# Designing a minibinder against a Cytophagales protein

The target is the viral A-type inclusion protein from Cytophagales.

Target sequence: MKTILSAALLFIVSLAACNKSAEQVKEIEEEVMAIHDQVMPKMSDIMSLKKQLSAKMVELDSLQQEGVSSTTLAEQKMKAMELSQELTTADSLMMEWMYQYRGDSAKALPAGDALVYFRLEKDKITDVQKRTNQSLEAARDFLK

Starting binder sequence: SEEAEEAVRALAKAGWPTWQAIQAKMPPPGEVDEETDRARRELLRTLMEGVTERAVRIKELDEAAQQ

Backbone model:
Amino acid sequence: MKTILSAALLFIVSLAACNKSAEQVKEIEEEVMAIHDQVMPKMSDIMSLKKQLSAKMVELDSLQQEGVSSTTLAEQKMKAMELSQELTTADSLMMEWMYQYRGDSAKALPAGDALVYFRLEKDKITDVQKRTNQSLEAARDFLK
Amino acid sequence: SEEAEEAVRALAKAGWPTWQAIQAKMPPPGEVDEETDRARRELLRTLMEGVTERAVRIKELDEAAQQ
């Protein structure tokens, strides 16, 4: 009787621990997707701003060929190029994240391994979000 | 308009389930040769550029309507 009661108690505790871990995995996965969903609409903003930076560089080239020569024009052209590259990098980081992400496979792992995976992916997508927001803000400020 | 902005957000987010469905039918990255890997990356790029171009077009039409 004591052995049966001890086994039942261990079984009940194990079930509670499994449920808690499964809920943690669901919560972290949802956090990862929430960040992803915040970044996705901004990809169109990247495309739009890169087009505007391209047009700005064409305008600056025209002024230089018309004989307008100044340090300011060279600095503006260099800045436009740098901002366009930063936007391209942010876009590439998002594409690479999407390409590598295997959330469905990670959910099939033991909960401890799944939590490790999703925490790392949360860090990665958070960095993508930060890079995206920073590059958009810088480009918008320049194009004012 | 708020409706146009919500449509853009919905469109941008729709690309992700499409990509996931495509990837579910393929081996993981790193388990295919370089040619297949390059083709899959190009497929993702093409999908996301299509979604993004349509989102930009929606914003342009909305701005024209707000004149």

Every structure here is a computed model, and every binding outcome a prediction drawn from it rather than a measurement.

## Q23->D and V56->Y

What happens with Q23->D in the binder's first helix and V56->Y in its second? The variant is expected to be a weaker binder, so the start remains the running best. D23 trades hydrogen bonds to target Y99 and R102 for a salt bridge with R102, while Y56 shifts from target S44 toward S48. Either mutation could be responsible.

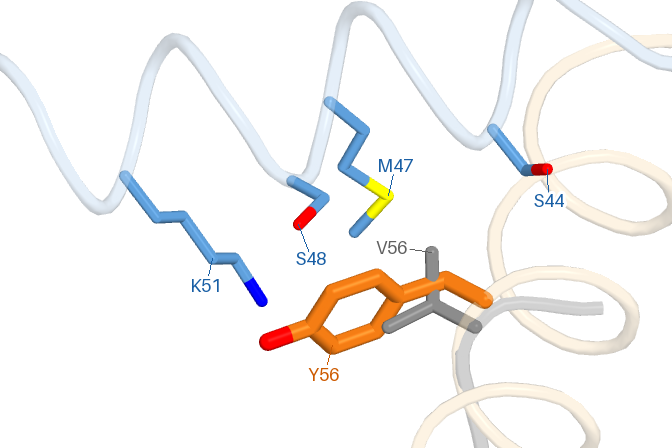
V56->Y, with the old side chain gray, the new one orange, and target S44, M47, S48 and K51 blue. Dashes in these pictures mark polar contacts in a single prediction; only those that persist from model to model count as bonds in the text.

## P29->L and T52->I

How about P29->L in the loop, with T52->I in the second helix? Predicted binding weakens. L29 keeps the proline's partners and I52 adds target M43, but binder K59 loses its hydrogen bond to target S44. Extra hydrophobic contact need not improve the whole interface.

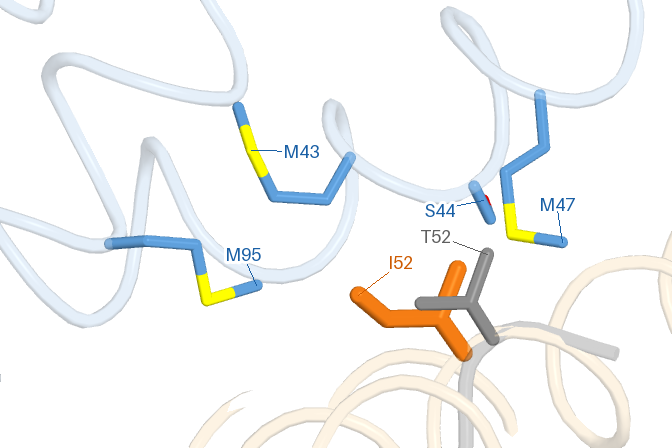
T52->I beside target M43, S44 and M47.

## K13->E and P29->V

Suppose K13->E in the first helix accompanies P29->V? We expect a weaker binder. E13 puts a negative charge near target D37, and V29 keeps target Y99 but loses Q100.

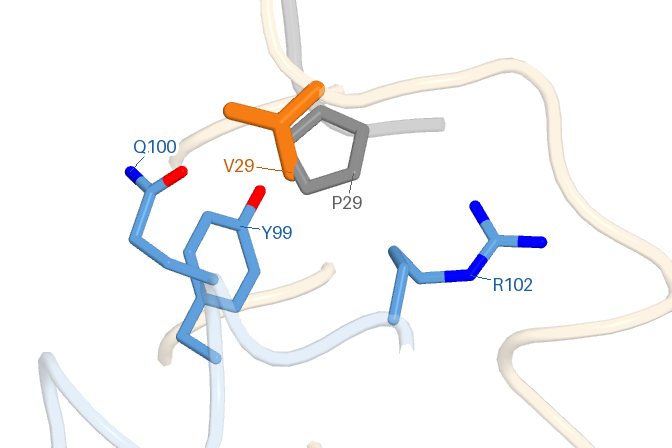
P29->V near target Y99, Q100 and R102.

## K13->E

What does K13->E do alone? Expected binding is about the same, and a tie leaves the running best in place. The like charge near target D37 seems tolerable, which points to P29->V, or the combination, in the previous step.

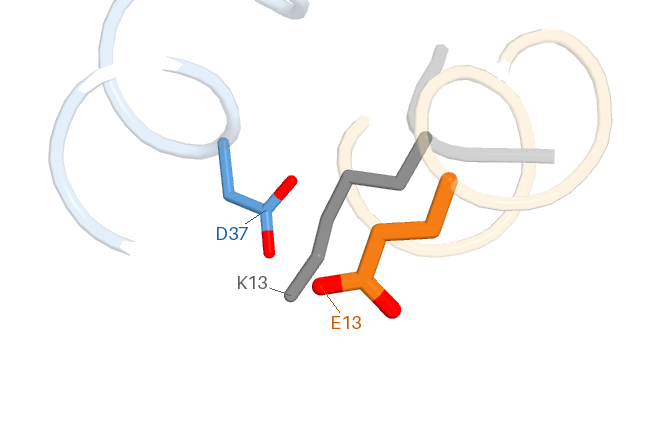
K13->E beside target D37.

## W16->F and M26->R

What follows from W16->F in the first helix and M26->R in the loop? The variant should bind about equally well, by prediction. F16 retains target M33, H36, W97, M98 and Y101, suggesting that a smaller aromatic ring can serve this patch. R26 gains a backbone hydrogen bond to target R102, while binder W19 and Q23 lose bonds to the target backbone.

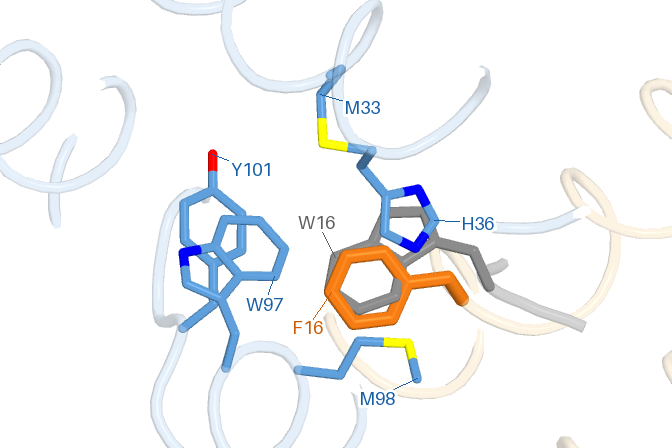
W16->F among target M33, H36, W97, M98 and Y101.

## R41->I and V56->T

How does the second helix take R41->I and V56->T? A weaker binder is expected. I41 still touches target Y99 but cannot form arginine's salt bridge with target E96. The more polar T56 gives up valine's packing against target S44 and M47.

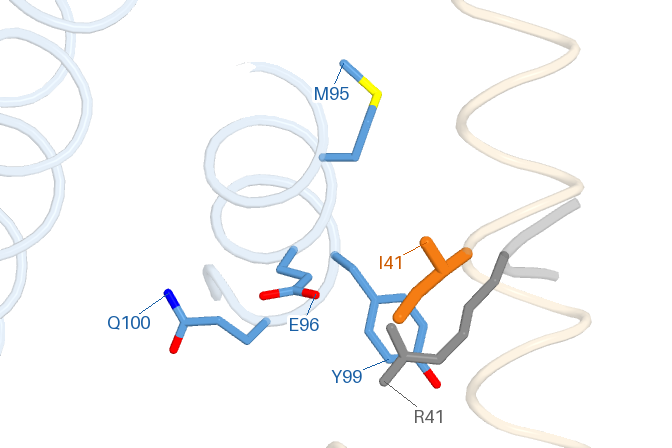
R41->I near target E96 and Y99.

## R40->Y and R41->H

And if neighbors change together, as R40->Y and R41->H? Predicted binding hardly moves. Both still lie against target Y99. Y40 removes a like charge near target R102, and H41 holds target E96 through a hydrogen bond, perhaps partly replacing the salt bridge.

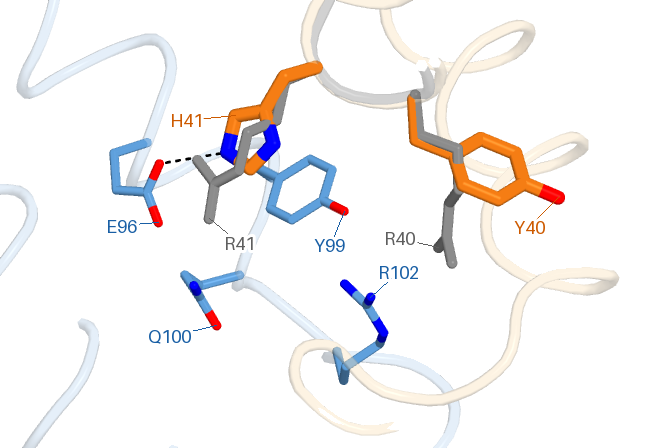
R40->Y and R41->H near target E96, Y99 and R102.

## P28->L and R41->Q

Where does the loop mutation P28->L lead alongside R41->Q? This pair is expected to make a weaker binder. L28 only grazes the target, while Q41 loses target E96. The substitutions at binder position 41 together suggest that reaching this glutamate matters, though none isolates it.

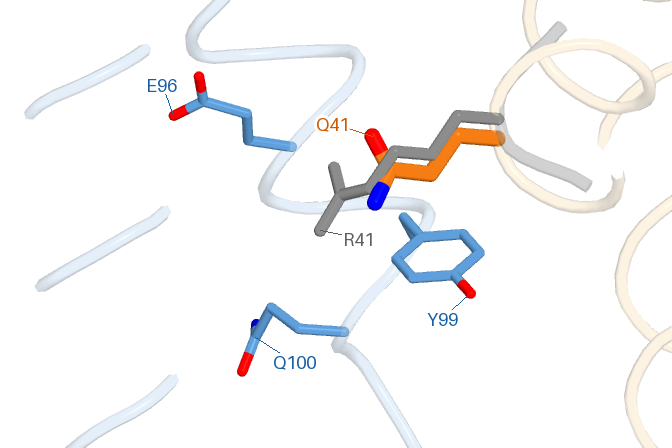
R41->Q near target E96, Y99 and Q100.

## E49->K and K59->L

What comes of E49->K and K59->L in the second helix? The design is expected to be a stronger binder and becomes the running best. E49 only brushed target M47, whereas K49 pairs its positive charge with target D91 and lies against M95. L59 surrenders a hydrogen bond to target S44 and a salt bridge with D45. The contacts favor K49 as the explanation, but both mutations carry forward.

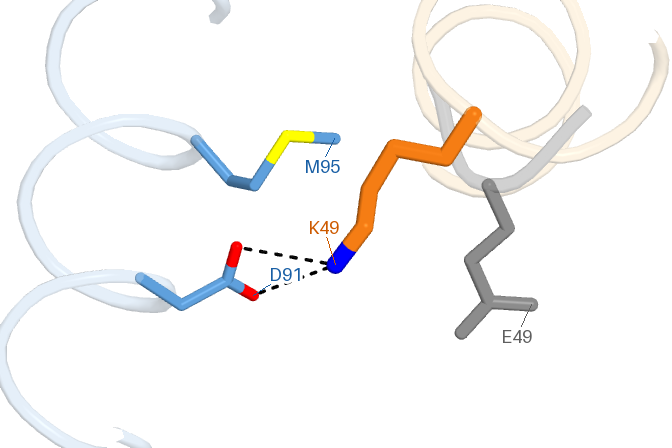
E49->K beside target D91 and M95.

## M26->K and P29->K

How does the loop respond to M26->K and P29->K? We expect a far weaker binder. M26 made a backbone hydrogen bond to target R102, and P29 rested on target Y99 and Q100. The variant cannot be placed reliably, so its contacts offer no explanation. Losing proline's rigidity may contribute.

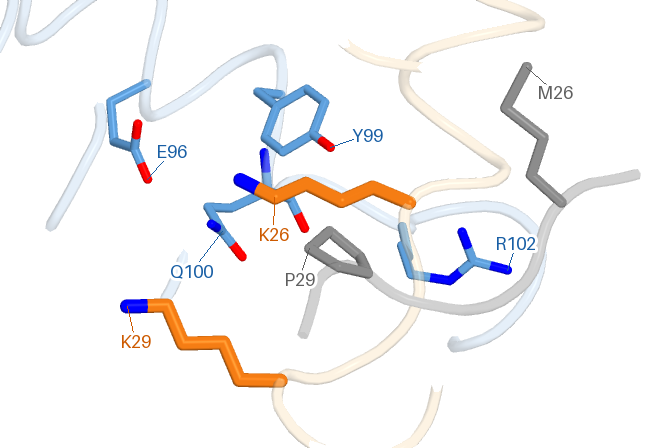
M26->K and P29->K laid onto the earlier design's pose, near target Y99, Q100 and R102.

## R41->I and K49->F

What if R41->I comes with K49->F? Predicted binding falls sharply. F49 reaches target M40, M43, M95 and M98, but the mutated positions lose their salt bridges to target E96 and D91. Although binder R45 picks up the latter partner, the added packing apparently cannot compensate.

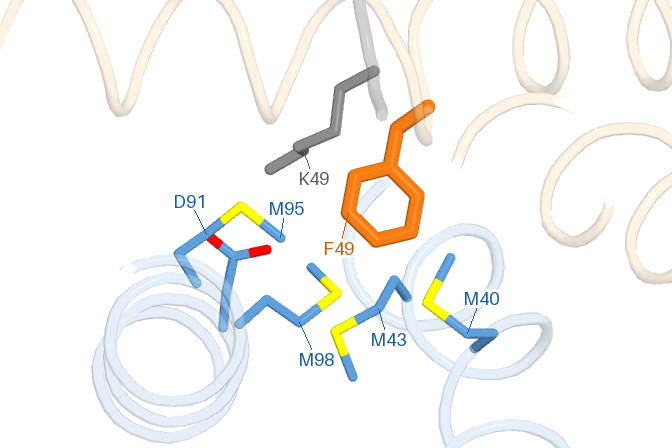
K49->F among target M40, M43, D91, M95 and M98.

## Q23->T

What is the effect of Q23->T alone? The result is expected to be a far weaker binder. In the running best, Q23 makes backbone-mediated hydrogen bonds with target Y101 and R102, while T23 scarcely reaches R102. Threonine is probably too short, and its branched side chain also suits helices less well.

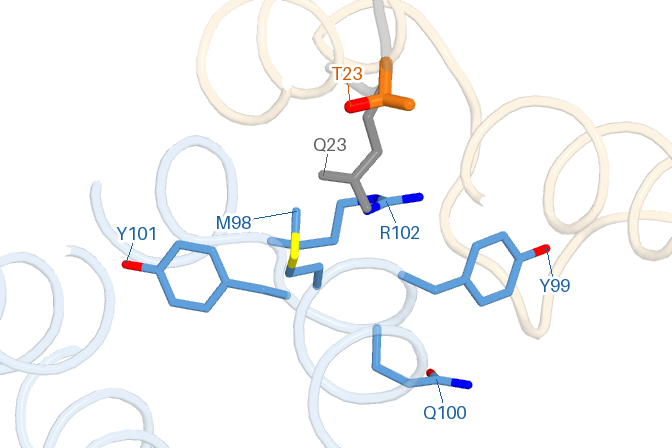
Q23->T near target Y99, Y101 and R102.

## M26->V and L44->S

How do M26->V and the second-helix mutation L44->S fare? A much weaker binder is predicted, with no dependable bound arrangement. L44 sat against target M95, M98 and Y99, a hydrophobic surface that small, polar serine would probably cover poorly. The loop mutation may share the blame.

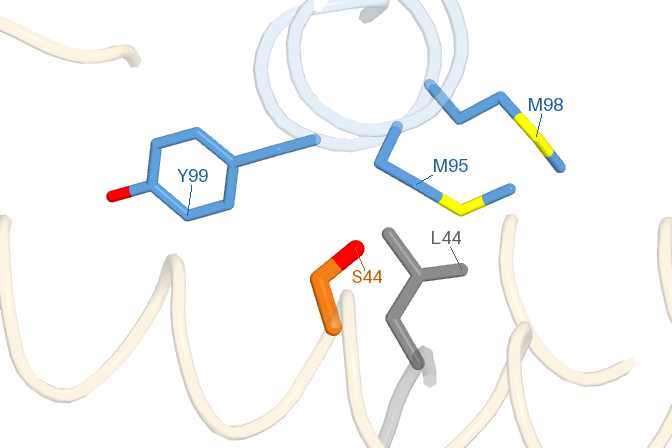
L44->S beside target M95, M98 and Y99.

## A12->F

What does A12->F do in the first helix? It is expected to give a stronger binder and joins the running best. Alanine only skimmed target M40, but phenylalanine spreads across M40, P41, M43 and S44, plausibly covering unused hydrophobic surface. Meanwhile, binder R45 replaces K49 as the partner of target D91.

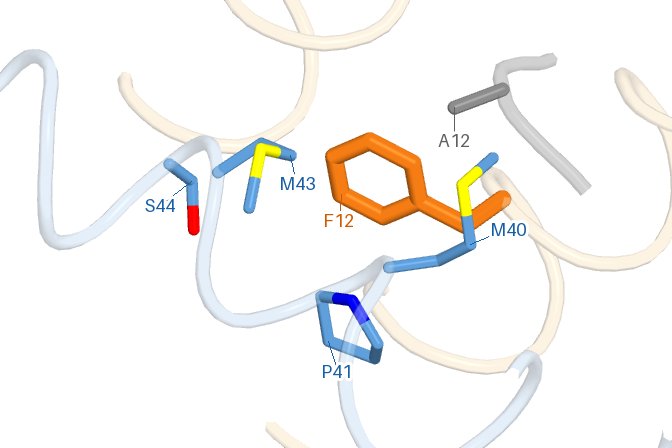
A12->F against target M40, P41, M43 and S44.

## P17->E and Q20->R

Farther along that helix, what about P17->E and Q20->R? We expect a stronger binder, and both enter the running best. Q20 hardly met the target, while the longer, positive R20 forms a salt bridge with target D104, despite nearby K107. Position 17 makes no lasting contact either way, though removing proline may steady the helix. The credit cannot be divided.

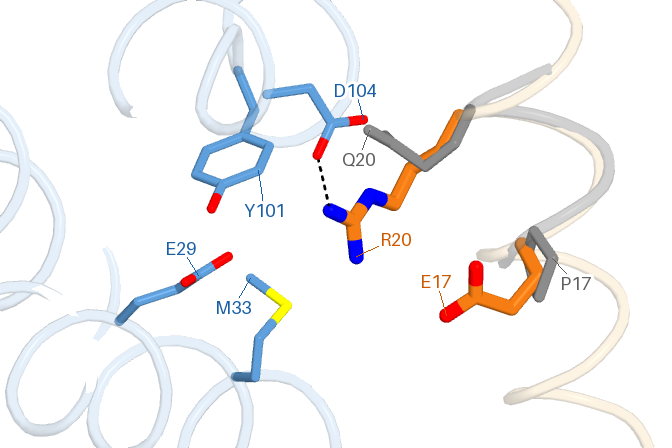
P17->E and Q20->R with target E29, M33, Y101 and D104.

## Q23->F and D37->E

What results from Q23->F with D37->E in the binder's second helix? Expected binding stays level, and neither is kept. E37 preserves the hydrogen bond to target Y99. F23 exchanges its bond to that tyrosine for packing and retains the backbone hydrogen bond to target R102, which may explain why it fares better than threonine.

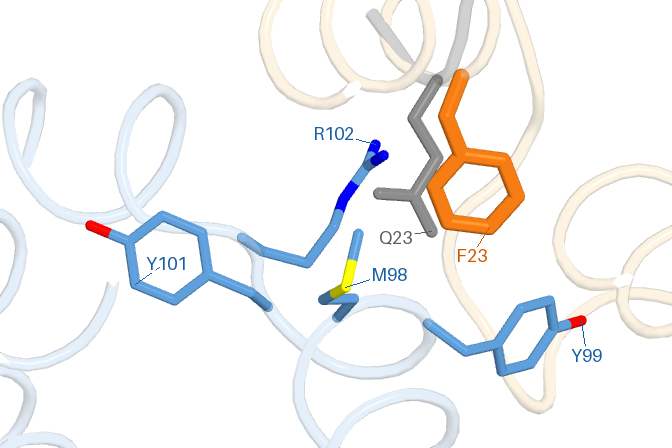
Q23->F near target Y99, Y101 and R102.

## L59->K

What if L59->K restores the original lysine? The binder is expected to be about as strong, so L59 stays. Leucine barely met target S44, and lysine regains the bonds to S44 and D45 without evident benefit, perhaps because water competes for them. This supports E49->K as the source of the earlier gain.

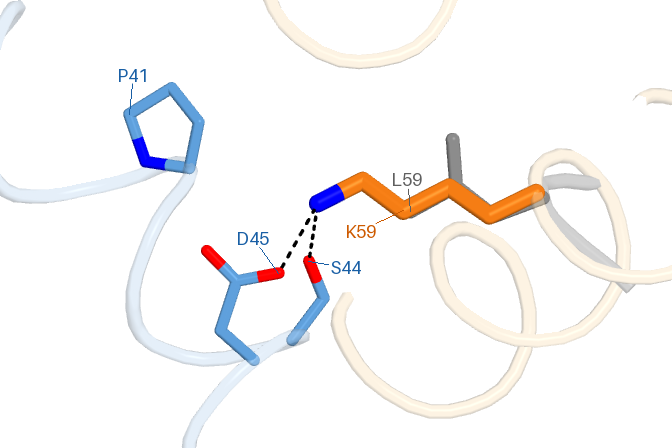
L59->K near target P41, S44 and D45.

## F12->I and E60->Q

How does F12->I play out with E60->Q, late in the second helix? A far weaker binder is expected. I12 keeps target M40 and P41 and adds target D37, but misses M43 and S44. E60 only grazed target K51 and Q60 has no stable partner, making the lost ring the likelier cause.

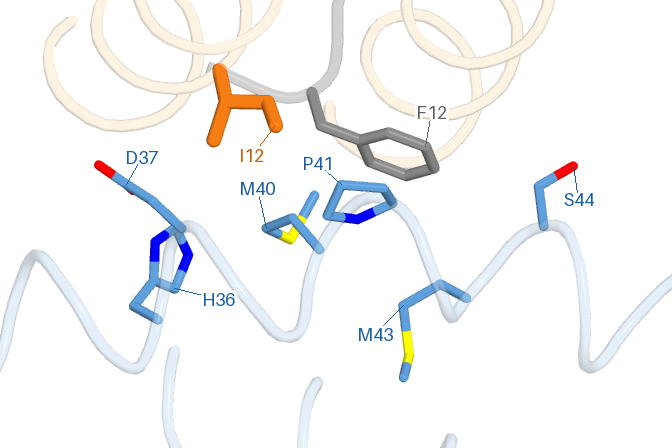
F12->I among target D37, M40, P41, M43 and S44.

## F12->V and A55->E

And F12->V with A55->E in the second helix? The prediction is a weaker binder. Like isoleucine, V12 misses target M43 and S44. E55 reaches beyond alanine to touch target P41 and hydrogen-bond with S44, possibly softening the loss.

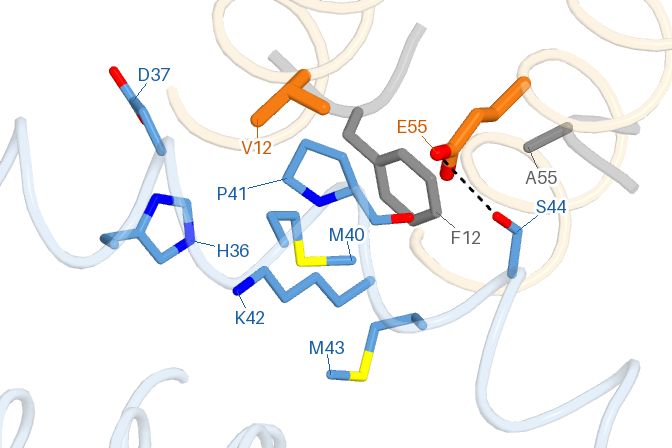
F12->V and A55->E near target M40, P41, M43 and S44.

## What this target wants

The overall best carries A12->F, P17->E, Q20->R, E49->K and K59->L. It is expected to be a far stronger binder than the start, and its interface is modeled with confidence.

Final binder sequence: SEEAEEAVRALFKAGWETWRAIQAKMPPPGEVDEETDRARRELLRTLMKGVTERAVRILELDEAAQQ

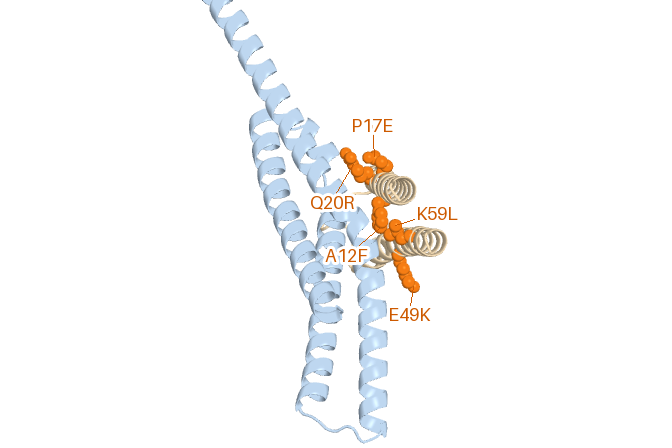
The final complex, with the target pale blue, the binder pale orange and side chains that differ from the start as orange spheres.

The predictions favor a hydrophobic center: binder F12 over target M40, P41, M43 and S44, and an aromatic at binder position 16 against target W97, M98 and Y101. Binder L44 and the unvaried M48 cover target M95 and M98, while binder T52 and V56 meet target S44 and M47.

Around that center, they favor partners for the target's acids: binder R20 for D104, R41 for E96, and R45 or K49 for D91. Binder position 23 seems to need the reach of glutamine or phenylalanine toward target Y99, along with a backbone hydrogen bond to target R102. Positions 13 and 59 appear more forgiving.

The predictions argue against threonine at binder position 23. With less certainty, since these mutations came in pairs, they also disfavor smaller branched residues at 12, replacing proline at 29, serine at 44, and side chains at 41 that let go of target E96.